# Designing a minibinder for a 4-fold beta flower domain

The target is a 4-fold beta flower domain-containing protein from Bacteria division WOR-3.

Target sequence: MTGDLPIYDKFGTAQYRLCDLVFYDYQGKPRGFLVGEAVYDIRGQHRGFYKSYVMRDRMGMVIGFAEGARIEGMTLPLVNIPSVPYRNLPAPEPPPDCNHKDCREGPPKWSMMPLGNMLVL

Starting binder sequence: SPLTPPLARRLYDVLAPFYEEMDEAVRGGDDEGAERVRRRLVRALRRSRRGATEEEREHYDYLIYMAEDGDLETLADLMEEYILYFKAVIDA

Folding the sequences together gives this model.
Amino acid sequence: MTGDLPIYDKFGTAQYRLCDLVFYDYQGKPRGFLVGEAVYDIRGQHRGFYKSYVMRDRMGMVIGFAEGARIEGMTLPLVNIPSVPYRNLPAPEPPPDCNHKDCREGPPKWSMMPLGNMLVL
Amino acid sequence: SPLTPPLARRLYDVLAPFYEEMDEAVRGGDDEGAERVRRRLVRALRRSRRGATEEEREHYDYLIYMAEDGDLETLADLMEEYILYFKAVIDA
Repeated sequence: MTGDLPIYDKFGTAQYRLCDLVFYDYQGKPRGFLVGEAVYDIRGQHRGFYKSYVMRDRMGMVIGFAEGARIEGMTLPLVNIPSVPYRNLPAPEPPPDCNHKDCREGPPKWSMMPLGNMLVL
Repeated sequence: SPLTPPLARRLYDVLAPFYEEMDEAVRGGDDEGAERVRRRLVRALRRSRRGATEEEREHYDYLIYMAEDGDLETLADLMEEYILYFKAVIDA
């Protein structure tokens, strides 16, 4: 029983699930970490931000959203609510030097990077 | 609009030479040189954008924003990231 918050891309497709400060994919594999407002992948590379249900790339452009997101100047798509995996694989601890970073809020436009690529290595 | 392989090739061809110059300038601590590279990159992106379709222009606009508003080290890192992404699209 976990808090399981789907993160949807610009087409309304869920690509990750935020659960206990870890981003999992839909096979239950950990792909990244939330440290304050900063999003890191499993290798400790800063990939962007998450704040107030909005996921942003390193330039502050919108790359994804959770239910409840509101972004002035953008219309968010209807979402396809997915079935979630019953189990998550164990997540490693964030690598050292994954520090908090204040969210950069860029213009209300979609990132060029697909959400599905954000945390894949 | 999705990034197509032909568009990815065009964006790669614009970005890759400037990444090499930017990487050299940043590694050498040549901030004035890096700023000159940034300005040339923006001009090259805008030139290439003139030939782009309306749908393709949103991709150019993202890269121009990245080039204009990023600090130099962040810009160099992002240029490398996008070069790799474009290669993956080209090769897919």

All structures and binding effects described here are predicted by computation, and none has been measured in a laboratory.

## The binder's loops and nearby helices

Q: In the starting binder, loop residue L3 rests on target M112, D69 in helix 3 makes a backbone hydrogen bond with target R104, and Y85 in helix 4 lies against target M113 and P114. What does L3→F/D69→N/Y85→H do?

A: This mutant is computed to be strongly unfavorable. It cannot be placed reliably on the target, so the contacts offer no explanation. The starting design remains the parent, the best design so far, on which each mutant is built.

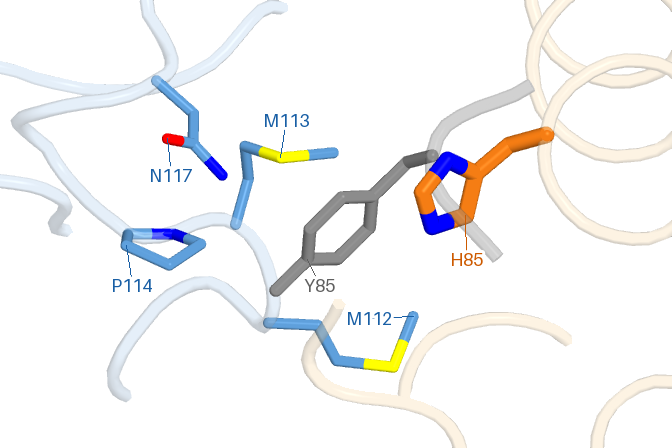
Y85→H near target M112, M113, P114 and N117, with the old side chain gray, the new one orange and the target's residues blue. These views use one predicted model apiece and draw its polar contacts as dashes; the text goes by what most predictions agree on, which may be fewer bonds.

Q: Binder loop residue G70 only grazes target M59. What happens with G70→A?

A: The mutation is computed to be favorable and enters the parent. The added methyl meets M59, probably filling a small hydrophobic gap. Binder D69 trades its backbone bond to target R104 for a salt bridge, and binder T74 hydrogen-bonds to target R58, which loses its salt bridge to binder E81.

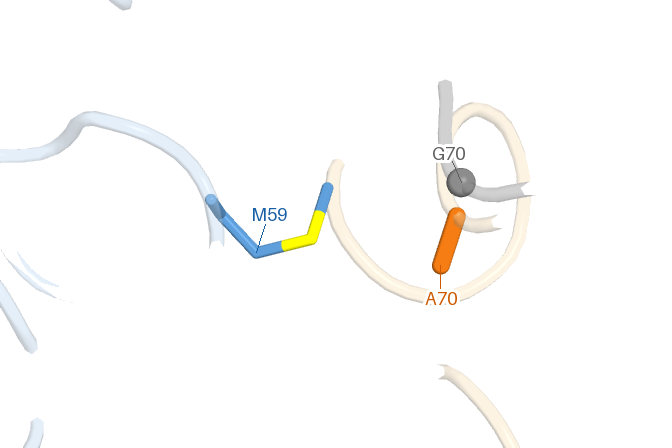
G70→A beside target M59.

Q: L11, in binder helix 1, makes only glancing contact with target M112. How does L11→R fare?

A: It is computed to be unfavorable. Arginine hardly reaches M112 either, although binder E81 regains target R58 and binder Y85 reaches target N117. These contacts do not explain the result; leucine may help pack the binder itself.

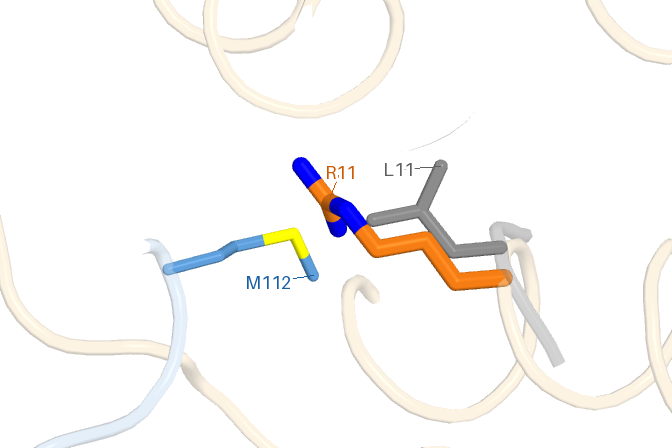
L11→R near target M112.

Q: Binder A70 sits against target M59. What about A70→I?

A: The computed effect is strongly unfavorable. Isoleucine still touches M59, but binder Y62 shifts its contacts, and binder Y65 and D69 both lose their bonds to target R104. A bulky, branched side chain probably crowds this spot.

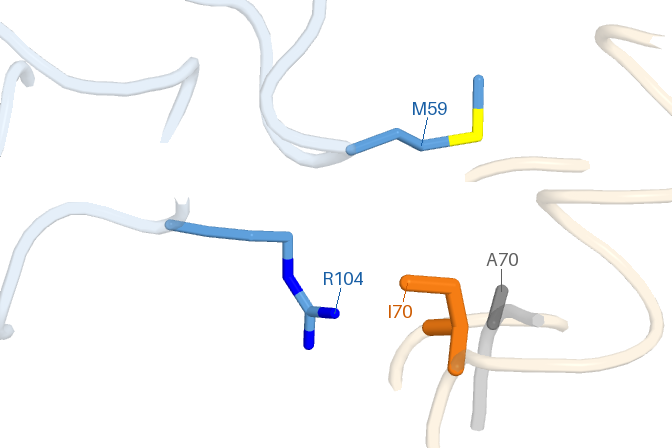
A70→I with target M59 and R104.

## Around target M112 and M113

Q: H59, in binder helix 3, leans on target M112. What follows from H59→V?

A: Valine is computed to be unfavorable. The M112 contact persists, leaving the cause unclear, though valine's branching tends to suit helices poorly.

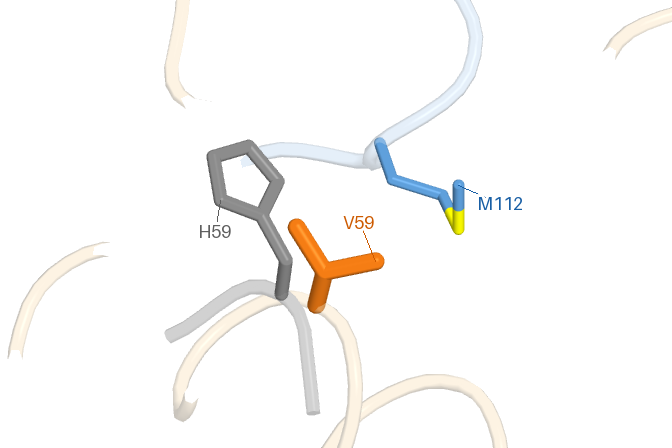
H59→V beside target M112.

Q: Binder L3 touches target M112, and binder A70 touches target M59. Y62 in helix 3 hydrogen-bonds to target D57 and nestles among D57, M61 and M112. How does L3→V/Y62→E/A70→I turn out?

A: The combination is computed to be strongly unfavorable, with no dependable binding arrangement. Glutamate could repel D57, but A70→I was already costly alone, so the role of Y62 cannot be separated out.

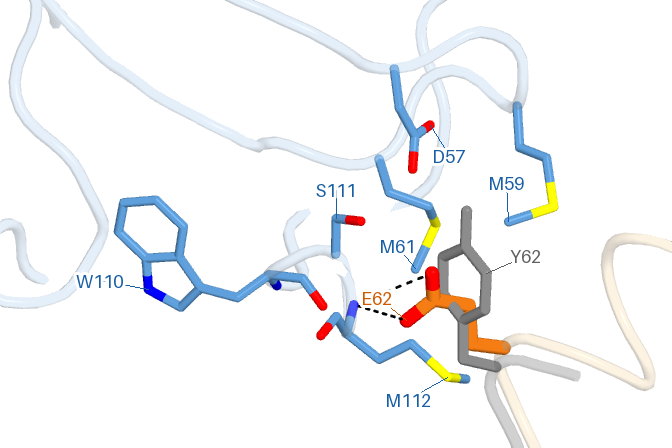
Y62→E among target D57, M59, M61, W110, S111 and M112.

Q: L63, in binder helix 3, also contacts target M112. What does L63→F change?

A: It is computed to be about neutral, and the parent keeps leucine. Phenylalanine holds the contact. Binder E58 joins it at M112 while binder F86 drops away, and binder Y62 stops packing against target D57. The larger ring seems to rearrange the packing without improving it.

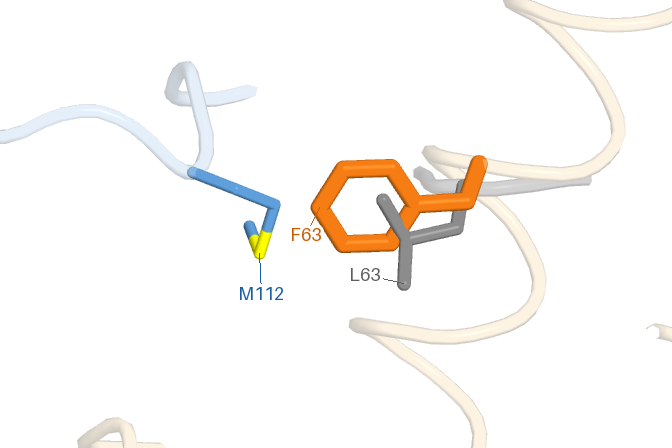
L63→F beside target M112.

Q: Binder Y85 covers target M113 and P114. What is the effect of Y85→I?

A: This mutant is computed to be unfavorable. Isoleucine keeps M113 but misses P114, suggesting that the ring's reach matters. Target R58 also exchanges its hydrogen bond with binder T74 for a salt bridge with binder E81.

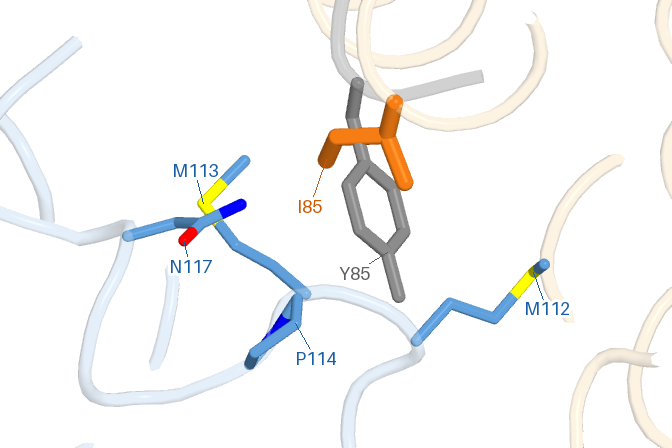
Y85→I with target M112, M113, P114 and N117.

Q: Binder R27 in helix 1 and E80 in helix 4 have no lasting target contact, while binder H59 touches target M112. What does R27→K/H59→N/E80→G bring?

A: Together they are computed to be favorable, and all three are carried forward. N59 still touches M112, while K27 and G80 stay clear of the target. The contacts neither explain the gain nor single out a mutation.

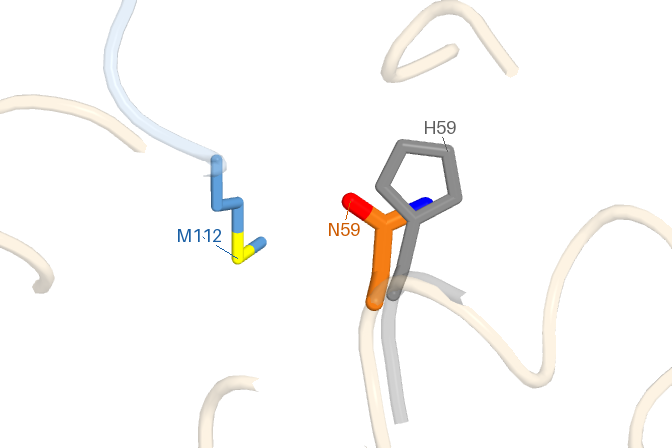
H59→N beside target M112.

## From the target's M59 loop toward R47

Q: Binder A70 contacts target M59. In helix 4, D77 forms a salt bridge with target R58, and Y82 spans target M112 and M113. What comes of A70→M/D77→Y/Y82→I?

A: The mutant is computed to be strongly unfavorable. M70 reaches target R104 as well as M59, and Y77 gives up the salt bridge to lie against R58 and hydrogen-bond to target Q45. I82 loses M113, and binder Y65 loses its hydrogen bond to the target M59 backbone. Any of these changes could contribute.

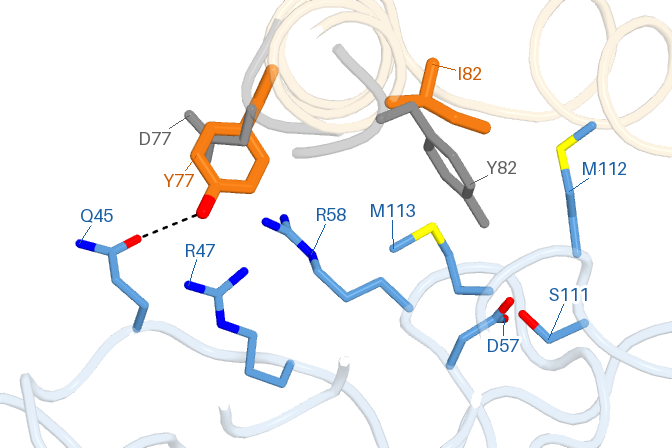
Y82→I and D77→Y with target Q45, R47, D57, R58, M112 and M113.

Q: M66, in binder helix 3, lies against target M59. How does M66→F do?

A: The swap is computed to be strongly unfavorable. The ring still touches M59, but binder Y65 no longer bonds to that residue's backbone. A rigid ring probably cannot settle where flexible methionine fits.

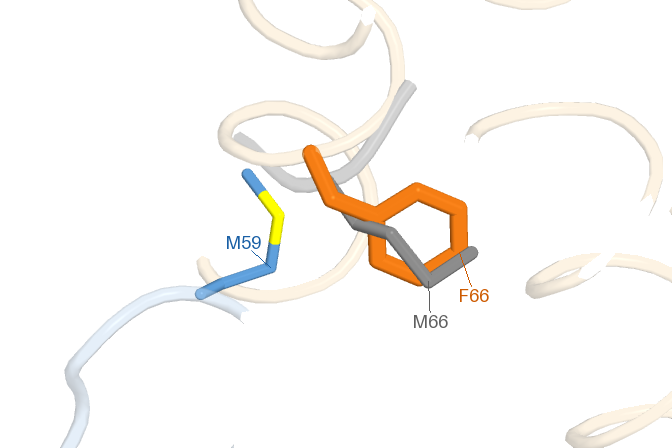
M66→F beside target M59.

Q: E81, in binder helix 4, forms a salt bridge with target R47. What happens with E81→L?

A: Leucine is computed to be favorable and joins the parent. It forgoes the salt bridge and settles against target M113 and L121. Covering these hydrophobic side chains is probably worth more than a charge pair that competes with water.

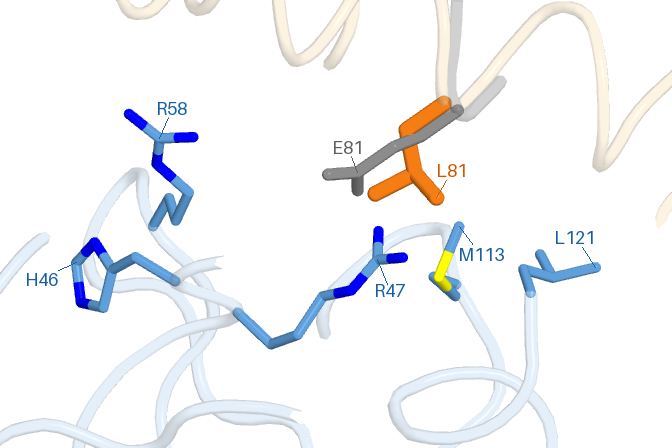
E81→L with target H46, R47, R58, M113 and L121.

## Binder positions 3 and 59

Q: Binder L3 rests on target M112. What does L3→F do by itself?

A: On its own, it is computed to be unfavorable. Phenylalanine touches the same residue and gains no new partner. The contacts give no clear reason, though the ring may fit less comfortably.

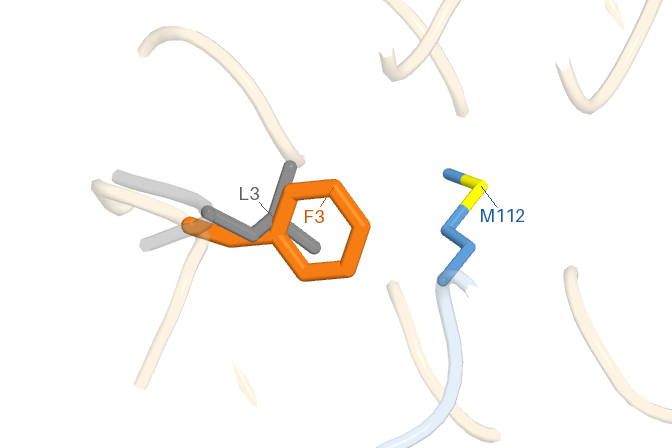
L3→F beside target M112.

Q: Binder N59 touches target M112. What if N59→H restores the original residue?

A: The reversal is computed to be essentially neutral, and N59 stays. Histidine makes the same contact. This suggests that the earlier gain owed more to K27, G80 or both, although the parent has since changed at position 81.

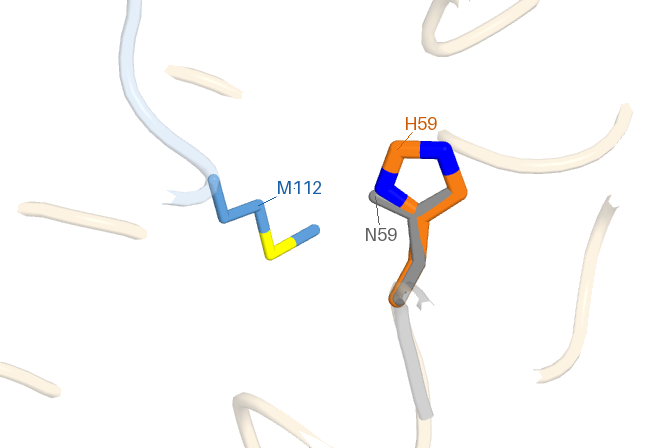
N59→H beside target M112.

## Along binder helices 3 and 4

Q: Binder D69 forms a salt bridge with target R104, binder G80 has no stable target contact, and binder L81 covers target M113 and L121. What results from D69→H/G80→E/L81→E?

A: The set is computed to be unfavorable. H69 has only a backbone hydrogen bond with R104, E80 stays off the target, and E81 returns to target R47. Binder L3 loses target M112, and binder Y65 loses its bond to the target M59 backbone. Undoing E81→L probably contributes, but the other mutations may too.

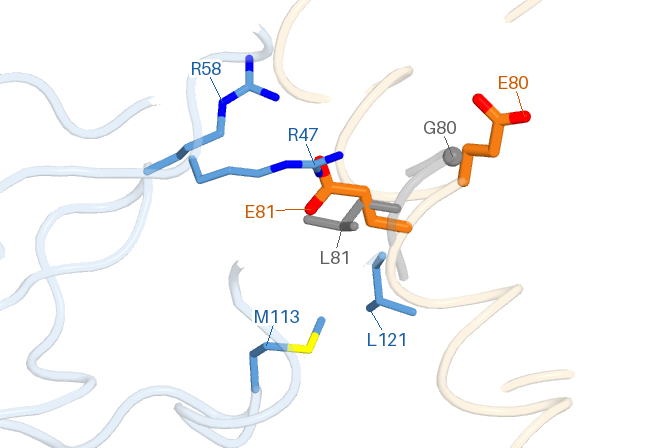
L81→E and G80→E with target R47, R58, M113 and L121.

Q: Y65, in binder helix 3, packs against target M59, M61 and P107 and hydrogen-bonds to R104 and the M59 backbone. How does Y65→D fare?

A: Aspartate is computed to be unfavorable. It merely brushes target K109, and binder Y62 loses its packing against target D57 and M59. The short, charged side chain apparently cannot replace tyrosine's broad ring and far-reaching hydroxyl.

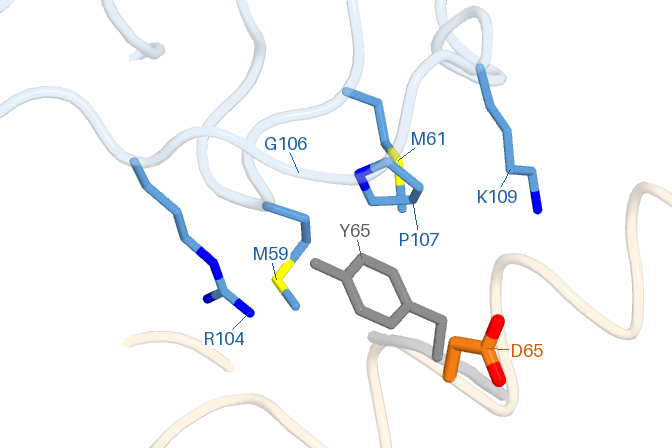
Y65→D with target M59, M61, R104, P107 and K109.

Q: Binder Y85 now contacts target M113, P114, N117 and L121. What about Y85→N?

A: The computed effect is unfavorable. Asparagine keeps M113 and L121 and hydrogen-bonds to N117, but misses P114, while binder L3 leaves target M112. As with isoleucine, a smaller side chain seems unable to match the ring's coverage.

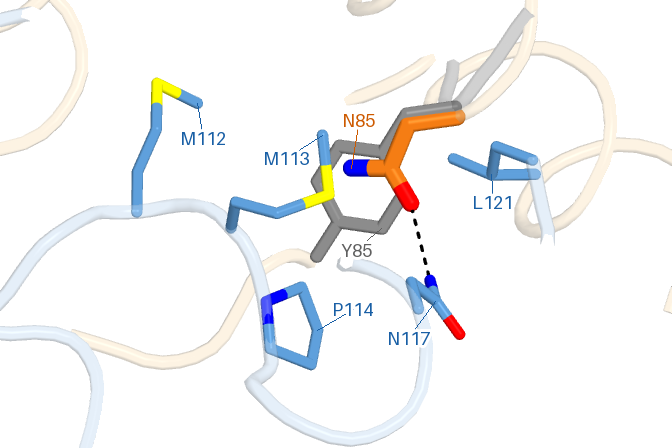
Y85→N with target M112, M113, P114, N117 and L121.

Q: T74, in binder helix 4, rests against target R58 and hydrogen-bonds to it. What does T74→L do?

A: It is computed to be roughly neutral, so threonine stays. Leucine touches R58 without the hydrogen bond. Binder Y62 shifts from target M59 toward S111, and binder Y65 loses its bond to target R104. Both hydrogen bonds appear dispensable here, perhaps offset by leucine's packing.

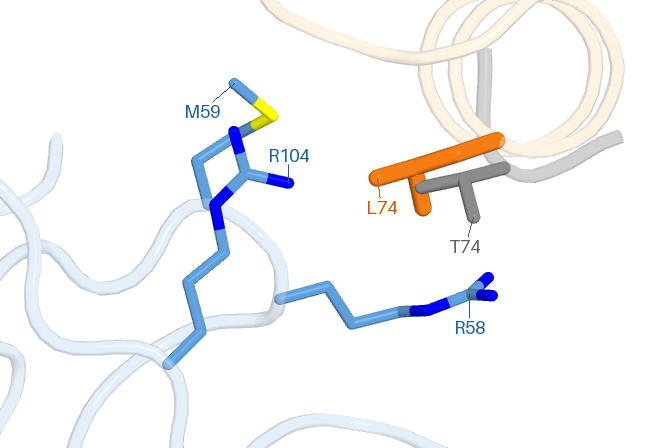
T74→L with target R58, M59 and R104.

## The complete interface

The best design carries R27→K/H59→N/G70→A/E80→G/E81→L. It is computed to be far more favorable than the start, and its interface is predicted with confidence.

Final binder sequence: SPLTPPLARRLYDVLAPFYEEMDEAVKGGDDEGAERVRRRLVRALRRSRRGATEEERENYDYLIYMAEDADLETLADLMGLYILYFKAVIDA

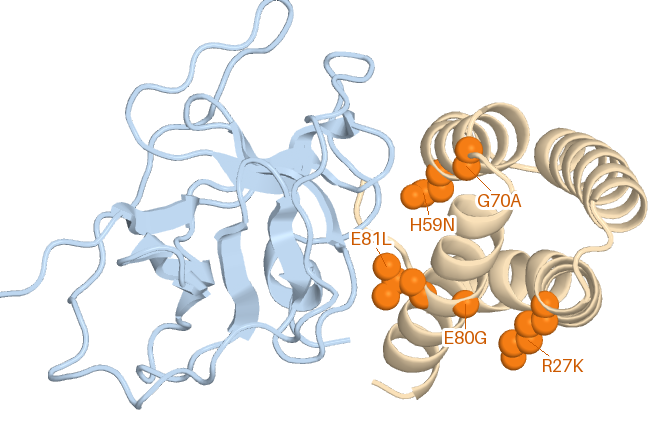
The final complex, with the target pale blue, the binder pale orange and the side chains that differ from the start as orange spheres.

The predictions favor close hydrophobic packing around the target's methionines. At target M59, they prefer a small alanine at binder position 70, flexible methionine at 66 and tyrosine at 65, whose hydrogen bond to the target backbone vanishes in several unfavorable mutants. Binder Y62 and L78 complete this patch, though neither was changed alone.

Target M112 is surrounded by binder L3, N59, Y62, L63, Y82 and F86, with histidine tolerated at 59 and phenylalanine at 63. Around target M113 and L121, the predictions favor leucine over glutamate at binder position 81, and a tyrosine at 85 that also reaches target P114. Binder D69 and D77 pair with target R104 and R58, although their separate worth is untested.

The predictions argue against isoleucine at binder position 70, phenylalanine at 3 or 66, valine at 59, arginine at 11, and the smaller replacements tried for Y65 and Y85.